# Minibinder substitutions against a Gemmatimonas blue copper domain

The target was a blue (type 1) copper domain-containing protein from Gemmatimonas.

Target sequence: MRFAQSLCPLAAVLLSLSPAHAARSQAAAPAKPAVAAAAAKPALNANRVTYVAVSGVDYNFTAPDQVPAGVVAFNLTNAGADLHALALLELPANHTLREFLDMYHSKGIIPPWMPTLGQTGPIAPNQEAFLTVRMKPGRYILACMIPARDGRAHTEKGMVKMITVK

Starting minibinder sequence: MTKEEIEKAIEESKEYIRKYLDKKPLLKIKQIANFVIVKHPELVNSYEEVKEILFEKEKEYGGLRKFRKFFYS

This is the structural model for those sequences.
């Protein structure tokens, strides 16, 4: 418990103008379609969009560690007290998360070897945003690039998560 | 939000943004927009408009490097 006075009162208007396009309910079932019961039977799934819930708090992302390749719809929910956003970056096999964080934190730049697939804008507490991208197998970084009121990036506070797309 | 209201918020954000310019000699427009929204959270639903107005100002100054002067004027 802690940030009651942070952005809560200022962002009390959480009536997002961009309602979630129902992606959340579908994302509840997709990622591991494949259970003991014969693993995601083909007759059940004509849909190739994977819905991935991403929850942001101060200062962390909760999201699946693995996501199937293809079209992925990320649904970001801000469950924290600060403004948050989701940036999706590709982490090439010959580079590390630490290399990214070192450069970003010291110089404020995203390395030229690190493609940005997309990003949401900032959202207030209890708001949602969506980011839909086609993803190839590989490693990717979910990052919040919002500055805190003290000037430190949310990634400096730990708001970064690596996921694997297979 | 009107363009005039957003421009006023950008103007009011200059002092706040100056605090961070020494750490990052060249802020990108998206970063500047984030700072404006952090200073003026009522603009959270106007993020795209904030970015567009900032891009317009950047063009008037002749590019991102020259746009830095806006925050000291």
């Amino acid at each position: 418990m802690r940030f009651a006075q942070s952005l809560c009162p200022l962002a009390a208007v959480l009536l997002s103008l961009s309602p979630a396009h129902a992606a959340r309910s579908q994302a509840a079932a997709p990622a591991k379609p494949a259970v003991a019961a014969a693993a995601a039977k083909p007759a059940l799934n004509a849909n190739r969009v994977t819905y991935v819930a991403v929850s942001g708090v101060d200062y962390n992302f909760t999201a699946p560690d693995q996501v199937p390749a293809g079209v992925v719809a990320f649904n970001l929910t801000n469950a924290g007290a600060d403004l948050h956003a989701l940036a999706l970056l590709e982490l090439p096999a010959n580079h590390t998360l630490r290399e990214f964080l070192d450069m970003y934190h010291s110089k404020g730049i995203i390395p030229p070897w690190m493609p940005t697939l997309g990003q949401t804008g900032p959202i207030a507490p209890n708001q949602e945003a969506f980011l839909t991208v086609r993803m190839k197998p590989g490693r990717y970084i979910l990052a919040c690039m919002i500055p805190a009121r003290d000037g430190r990036a949310h990634t400096e506070k730990g708001m970064v998560k690596m996921i694997t797309v297979k | 939000m009107t363009k005039e209201e957003i421009e006023k918020a950008i103007e009011e954000s200059k002092e706040y943004i100056r605090k961070y310019l020494d750490k990052k000699p060249l802020l990108k427009i998206k970063q500047i927009a984030n700072f404006v929204i952090v200073k003026h959270p009522e603009l959270v639903n106007s993020y795209e408009e904030v970015k567009e107005i900032l891009f317009e100002k950047e063009k008037e100054y002749g590019g991102l490097r020259k746009f830095r002067k806006f925050f000291y004027s």

All structures and binding outcomes described here were predicted by computation, and none was measured.

## Helix 2 and its flanking segments

The first design carried p.Pro41Ile, in a binder loop. Pro41 had no assignable contacts, because the starting binder could not be placed reliably on the target. The substitution was predicted to destabilize the complex. Placement remained uncertain, so no contact explained the result, and the starting sequence stayed as the baseline, the best design so far.

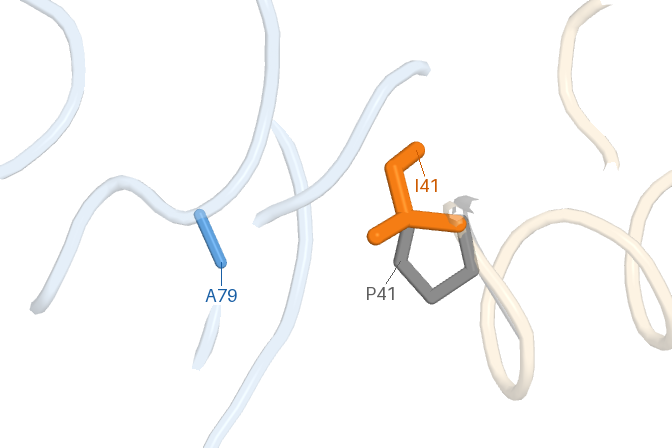
Overlay for p.Pro41Ile near target Ala79, with the old side chain gray, the new one orange and target residues blue. Throughout, dashed lines are the polar contacts of just the one model drawn; the discussion ignores those that don't recur across predictions.

The next design combined p.Lys23Leu in helix 1 with p.Phe35Trp in helix 2, both at positions without known partners. Together they were predicted to destabilize the complex and were dropped. No dependable arrangement emerged to suggest why.

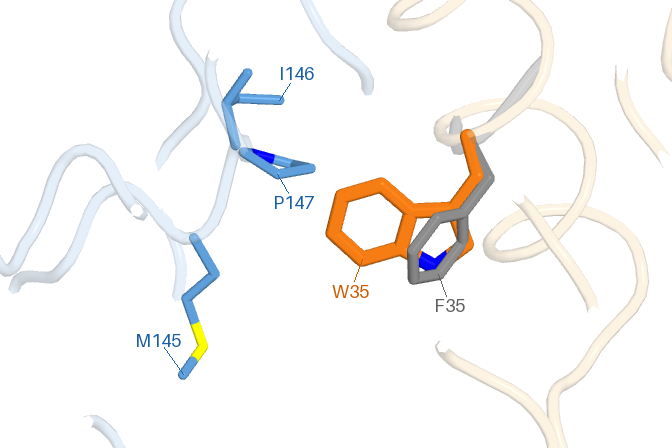
Overlay for p.Phe35Trp with target Met145, Ile146 and Pro147.

In helix 2, p.Gln31His replaced a glutamine whose contacts were likewise undefined. Predicted stability was essentially unchanged, and the baseline stood. His31 only grazed target Met145, perhaps too lightly to matter.

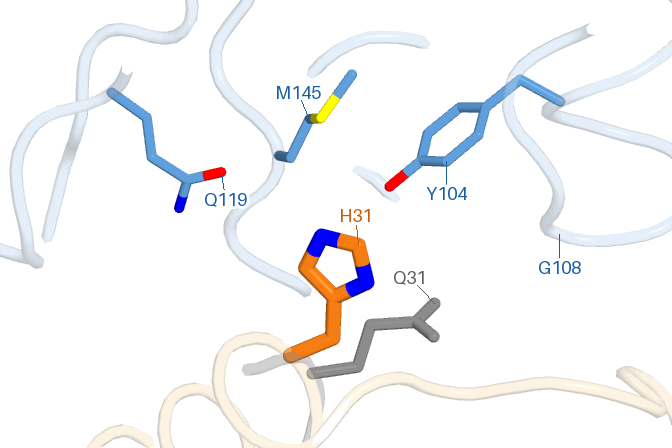
The p.Gln31His site with target Tyr104, Gly108, Gln119 and Met145.

Where helix 1 gave way to a loop, p.Lys23His and p.Lys24Arg changed neighboring lysines with no established partners. The pair had no appreciable effect on predicted stability and was not kept. His23 brushed target Ser106 and Lys107, while Arg24 lay against target Lys107 and Gly108. Placing arginine near another positive side chain may have offset the packing.

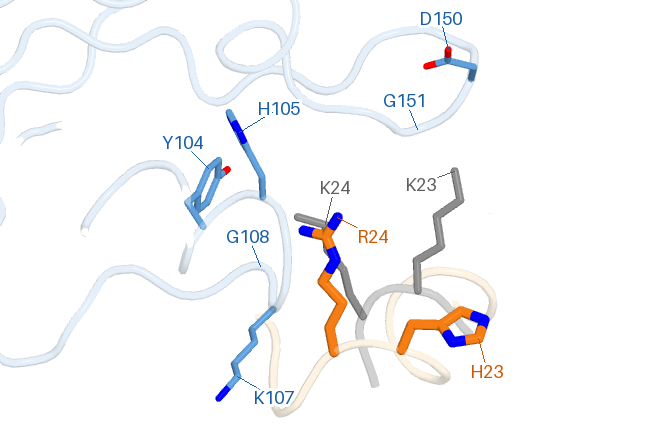
Substitutions p.Lys24Arg and p.Lys23His with target His105, Lys107, Gly108 and Asp150.

Another design paired p.Phe35Tyr with p.Val44Lys, in the loop after helix 2; neither original residue had defined contacts. The prediction was a destabilized complex, so the baseline stayed. With the binder's position still unresolved, the contacts offered no explanation.

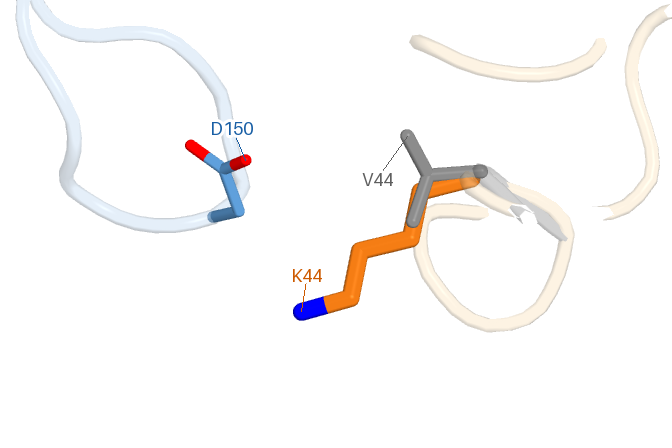
Overlay for p.Val44Lys with target Asp150.

Next, p.Val38Met lengthened a helix 2 side chain and p.Tyr47Ser removed a ring from helix 3, again with the original partners unknown. This combination was predicted to destabilize the complex and was set aside. It gave no trustworthy geometry, and neither substitution could be singled out.

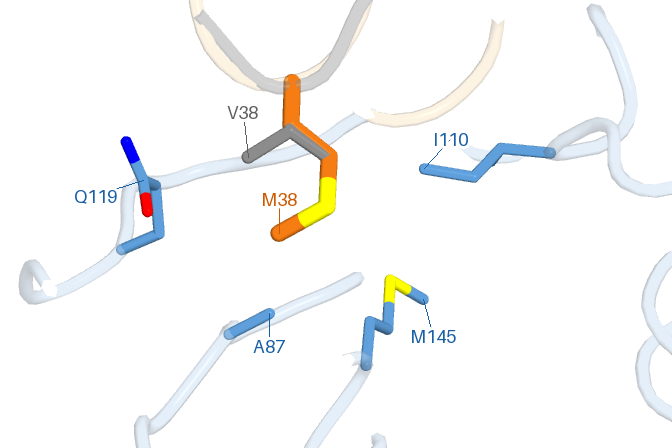
Overlay for p.Val38Met with target Ala87, Ile110, Gln119 and Met145.

With p.Gln31Phe, an aromatic ring replaced the helix 2 glutamine, which still lacked assigned contacts. This was predicted to stabilize the complex, and the design became the baseline. Phe31 rested against target Ile110, Gln119 and Met145. Covering this largely nonpolar patch probably helped an otherwise poorly anchored binder settle.

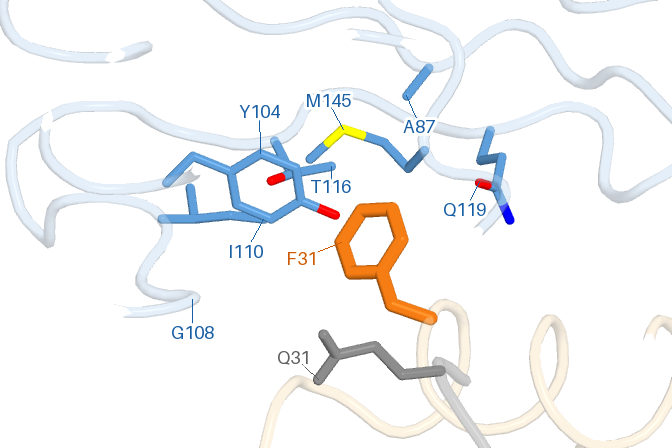
The p.Gln31Phe site with target Tyr104, Ile110, Gln119 and Met145.

That ring, with its contacts to target Ile110, Gln119 and Met145, was then exchanged through p.Phe31Lys. Alongside it, p.Lys57Phe altered a helix 3 residue with no persistent target contact. The design was predicted to destabilize the complex severely, and Phe31 was retained. The variant lost its defined placement, plausibly because a charge suited the nonpolar patch poorly, although the two substitutions were not separated.

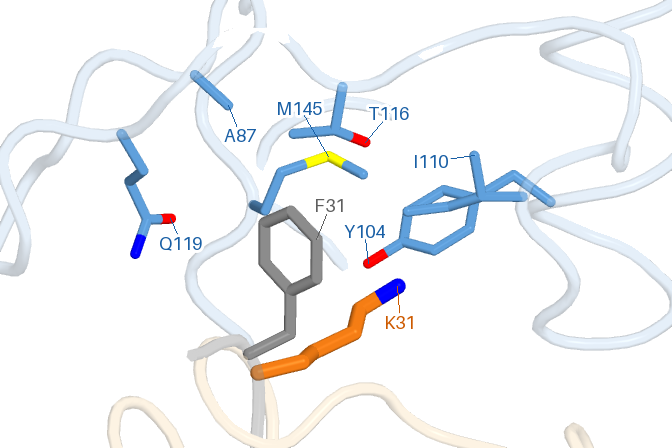
Overlay for p.Phe31Lys with target Tyr104, Ile110, Gln119 and Met145.

Further along helix 2, p.Phe35Leu and p.Ile37Phe changed residues that touched target Pro147 and Pro122, respectively. Strong destabilization was predicted, and neither was carried forward. No reliable new contacts could be read. Aromatic rings often stack well on proline, so losing the ring at 35 may have hurt, as might extra bulk at 37.

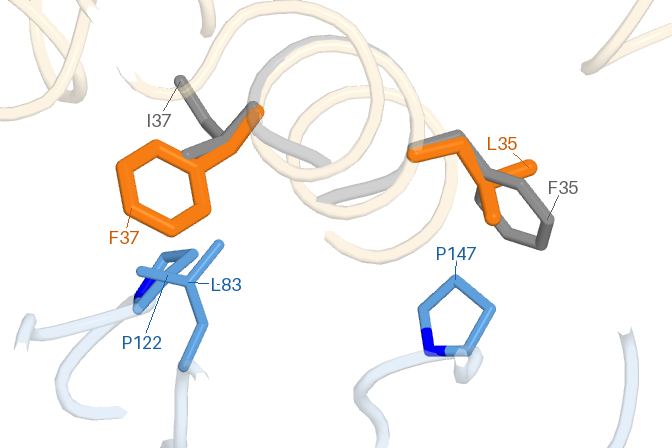
Overlay for p.Ile37Phe and p.Phe35Leu with target Leu83, Pro122 and Pro147.

## The loops and the helices beside them

In the following design, p.Asn45His replaced a loop residue hydrogen-bonded to target Gln127, and p.Lys51Val replaced a helix 3 residue without a lasting partner. Predicted stability stayed about level, leaving the baseline in place. His45 only skimmed target Gln127. As the binder shifted, its Leu27 met target Gly108 and its Asn34 lost a hydrogen bond to the backbone of target Met145, so gains and losses may have cancelled.

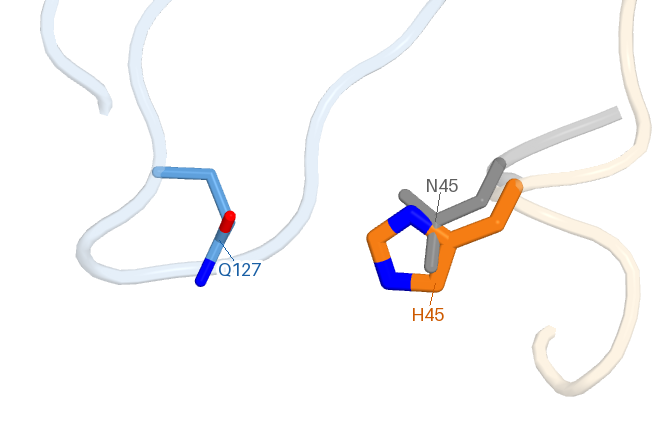
The p.Asn45His site with target Gln127.

Then came p.Leu26Gly, at a loop position with no regular target contact, and p.Asn34Leu in helix 2. Asn34 had bonded to the backbone of target Met145 and touched target Ile146. The pair was predicted to stabilize the complex and entered the baseline.

In a shifted arrangement, Leu34 nestled among target Pro122, Met145, Ile146 and Pro147, and Gly26 made a backbone-to-backbone hydrogen bond with target Lys107. Binder Lys24 gained a salt bridge to target Glu156, and binder Lys30 a hydrogen bond to target Gln119. Leucine plausibly matched its nonpolar surroundings, while glycine may have let the loop approach closely, but their separate contributions were unknown.

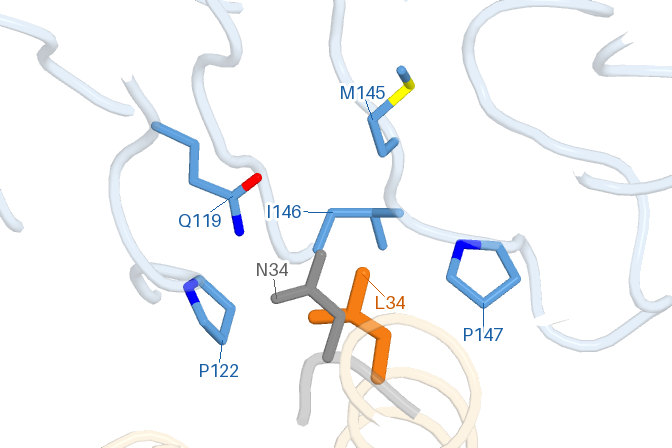
The p.Asn34Leu site with target Pro122, Met145, Ile146 and Pro147.

The loop substitution p.Lys24Asn removed the lysine that leaned on target His105 and paired with target Glu156. It was predicted to destabilize the complex, so lysine stayed. Asn24 contacted target Lys107 and Gly108 and hydrogen-bonded to their backbone, and binder Asn45 gained a bond to target Gln127. These gains apparently could not repay the loss of the salt bridge, the backbone bond from binder Gly26, and the packing of binder Tyr20 against target Asp150.

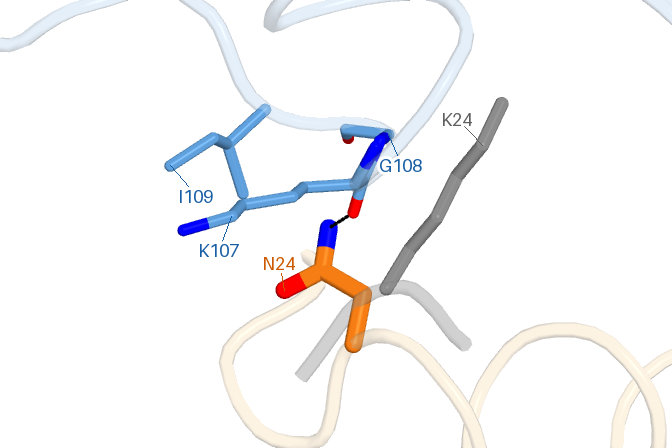
Overlay for p.Lys24Asn with target Lys107, Gly108 and Ile109.

## Around target Arg149

Binder Tyr16, in helix 1, lay against target Arg149 and hydrogen-bonded to the backbone of target Ala148 and Arg149. The substitution p.Tyr16Phe deleted its hydroxyl, while p.Glu58Gly changed a helix 3 residue with no consistent target contact. Modelling indicated a destabilized complex, and both were discarded.

Phe16 scarcely reached those partners. Binder Tyr20 lost its packing and hydrogen bond with target Asp150, and binder Phe31 left target Tyr104, although binder Lys24 and Lys30 gained packing against target Gly108 and Gln119, respectively. The missing hydroxyl was a plausible cause, but glycine could also have weakened helix 3.

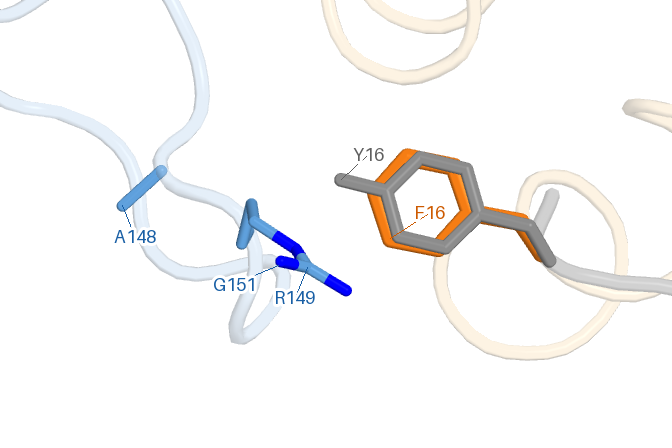
The p.Tyr16Phe site with target Ala148, Arg149 and Gly151.

The next design joined p.Pro41Trp with p.Tyr47Leu. Loop residue Pro41 had made glancing contact with target Arg149, whereas Tyr47 in helix 3 had covered target Gly121 and Pro122. The pair was predicted to destabilize the complex greatly and was not adopted. The binder could no longer be positioned with confidence, perhaps because tryptophan disturbed the loop or leucine could not replace tyrosine's flat surface.

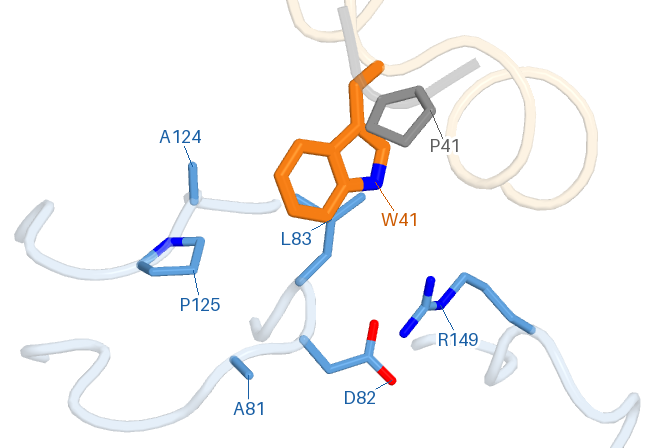
The p.Pro41Trp site with target Asp82, Leu83, Ala124 and Arg149.

## The surface around target Gln119, Pro122 and Pro147

In helix 2, p.Lys30Arg changed the residue hydrogen-bonded to target Gln119, and p.Phe35Tyr changed the ring on target Pro147. Together they were predicted to stabilize the complex, giving a new baseline. Both new residues preserved those interactions, and binder Lys24 added packing against target Gly108. Such similar contacts did not clearly explain the gain or identify its source.

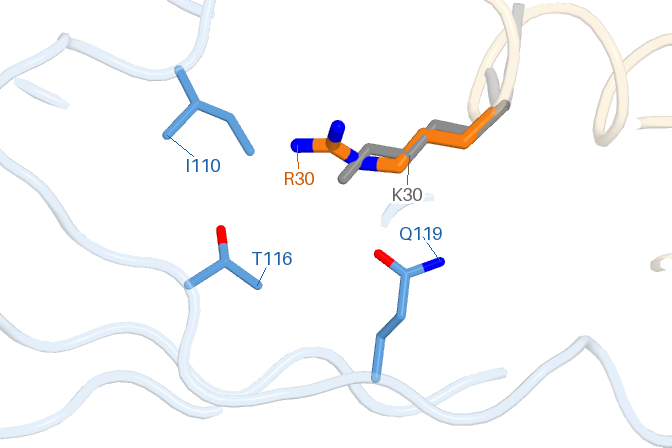
The p.Lys30Arg site with target Ile110, Thr116 and Gln119.

With p.Val44Asn, a polar amide replaced the loop valine that sat against target Leu83, Pro122 and Ile123. A large destabilization of the complex was predicted, and valine was kept. Asn44 hydrogen-bonded to target Gln127 instead, and binder Val38 lost its backbone hydrogen bond to target Arg149. Binder Lys39 no longer lay near that like-charged arginine, but the lost hydrophobic packing probably outweighed any relief.

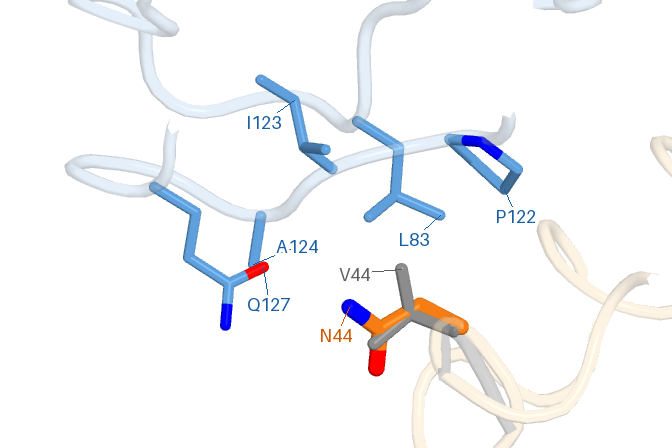
The p.Val44Asn site with target Leu83, Pro122, Ile123 and Gln127.

Back in helix 2, p.Phe31Gln and p.Tyr35Phe restored two starting residues. Phe31 had contacted target Tyr104, Ile110 and Met145, and Tyr35 had rested on target Pro147. This design was predicted to stabilize the complex and became the baseline.

Gln31 only brushed target Tyr104 and Ile110, while Phe35 stayed on target Pro147. Binder Arg30 lost its bond to target Gln119, and binder Lys39 was no longer close to target Arg149. Reduced repulsion may have helped, but the contacts otherwise explained little. The ring at 31 had apparently become dispensable, perhaps because Gly26 and Leu34 now helped hold the binder in place.

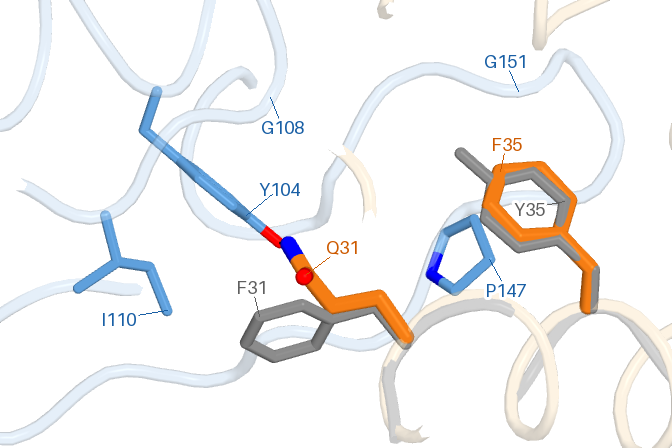
Overlay for p.Phe31Gln and p.Tyr35Phe with target Tyr104, Ile110 and Pro147.

## The interface as a whole

That design was the best overall, with a confidently modelled interface and far greater predicted stability of the complex than the start. Its net substitutions were p.Leu26Gly, p.Lys30Arg and p.Asn34Leu.

Final minibinder sequence: MTKEEIEKAIEESKEYIRKYLDKKPGLKIRQIALFVIVKHPELVNSYEEVKEILFEKEKEYGGLRKFRKFFYS

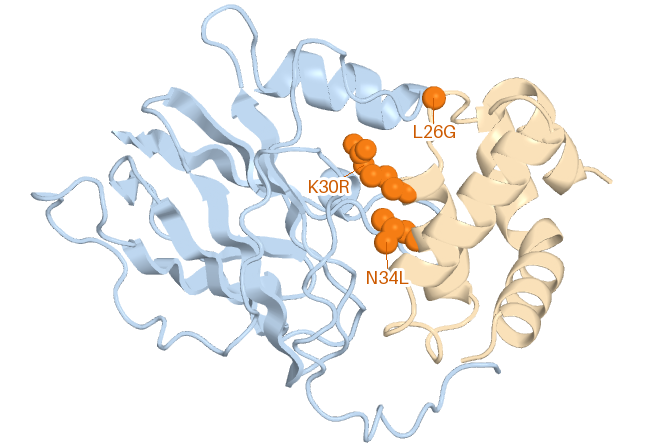
The whole final complex, with the target pale blue, the binder pale orange and side chains that differ from the start as orange spheres.

The predictions favored a nonpolar binder face over target Pro122 and Met145 to Pro147. That meant leucine at 34, an aromatic ring at 35, and branched aliphatic residues at 37 and 38. Binder Val44 extended this face to target Leu83 and Ile123, and binder Tyr47 to target Gly121.

Beside it, they favored polar anchors: binder Tyr20 bonded to the backbone of target Arg149 and Asp150, a long positive side chain at 24 reaching target Glu156, and glycine at 26 meeting the backbone of target Lys107. Binder Pro25 and Leu27 packed that loop against target Lys107 and Gly108.

The clearest things to avoid were asparagine at binder positions 44 and 24, each predicted to destabilize the complex on its own despite new hydrogen bonds. Lysine at 31, added bulk at 37, and loss of the Tyr16 hydroxyl or the rings at 35 and 47 were disfavored only in paired substitutions, so those cautions were less certain.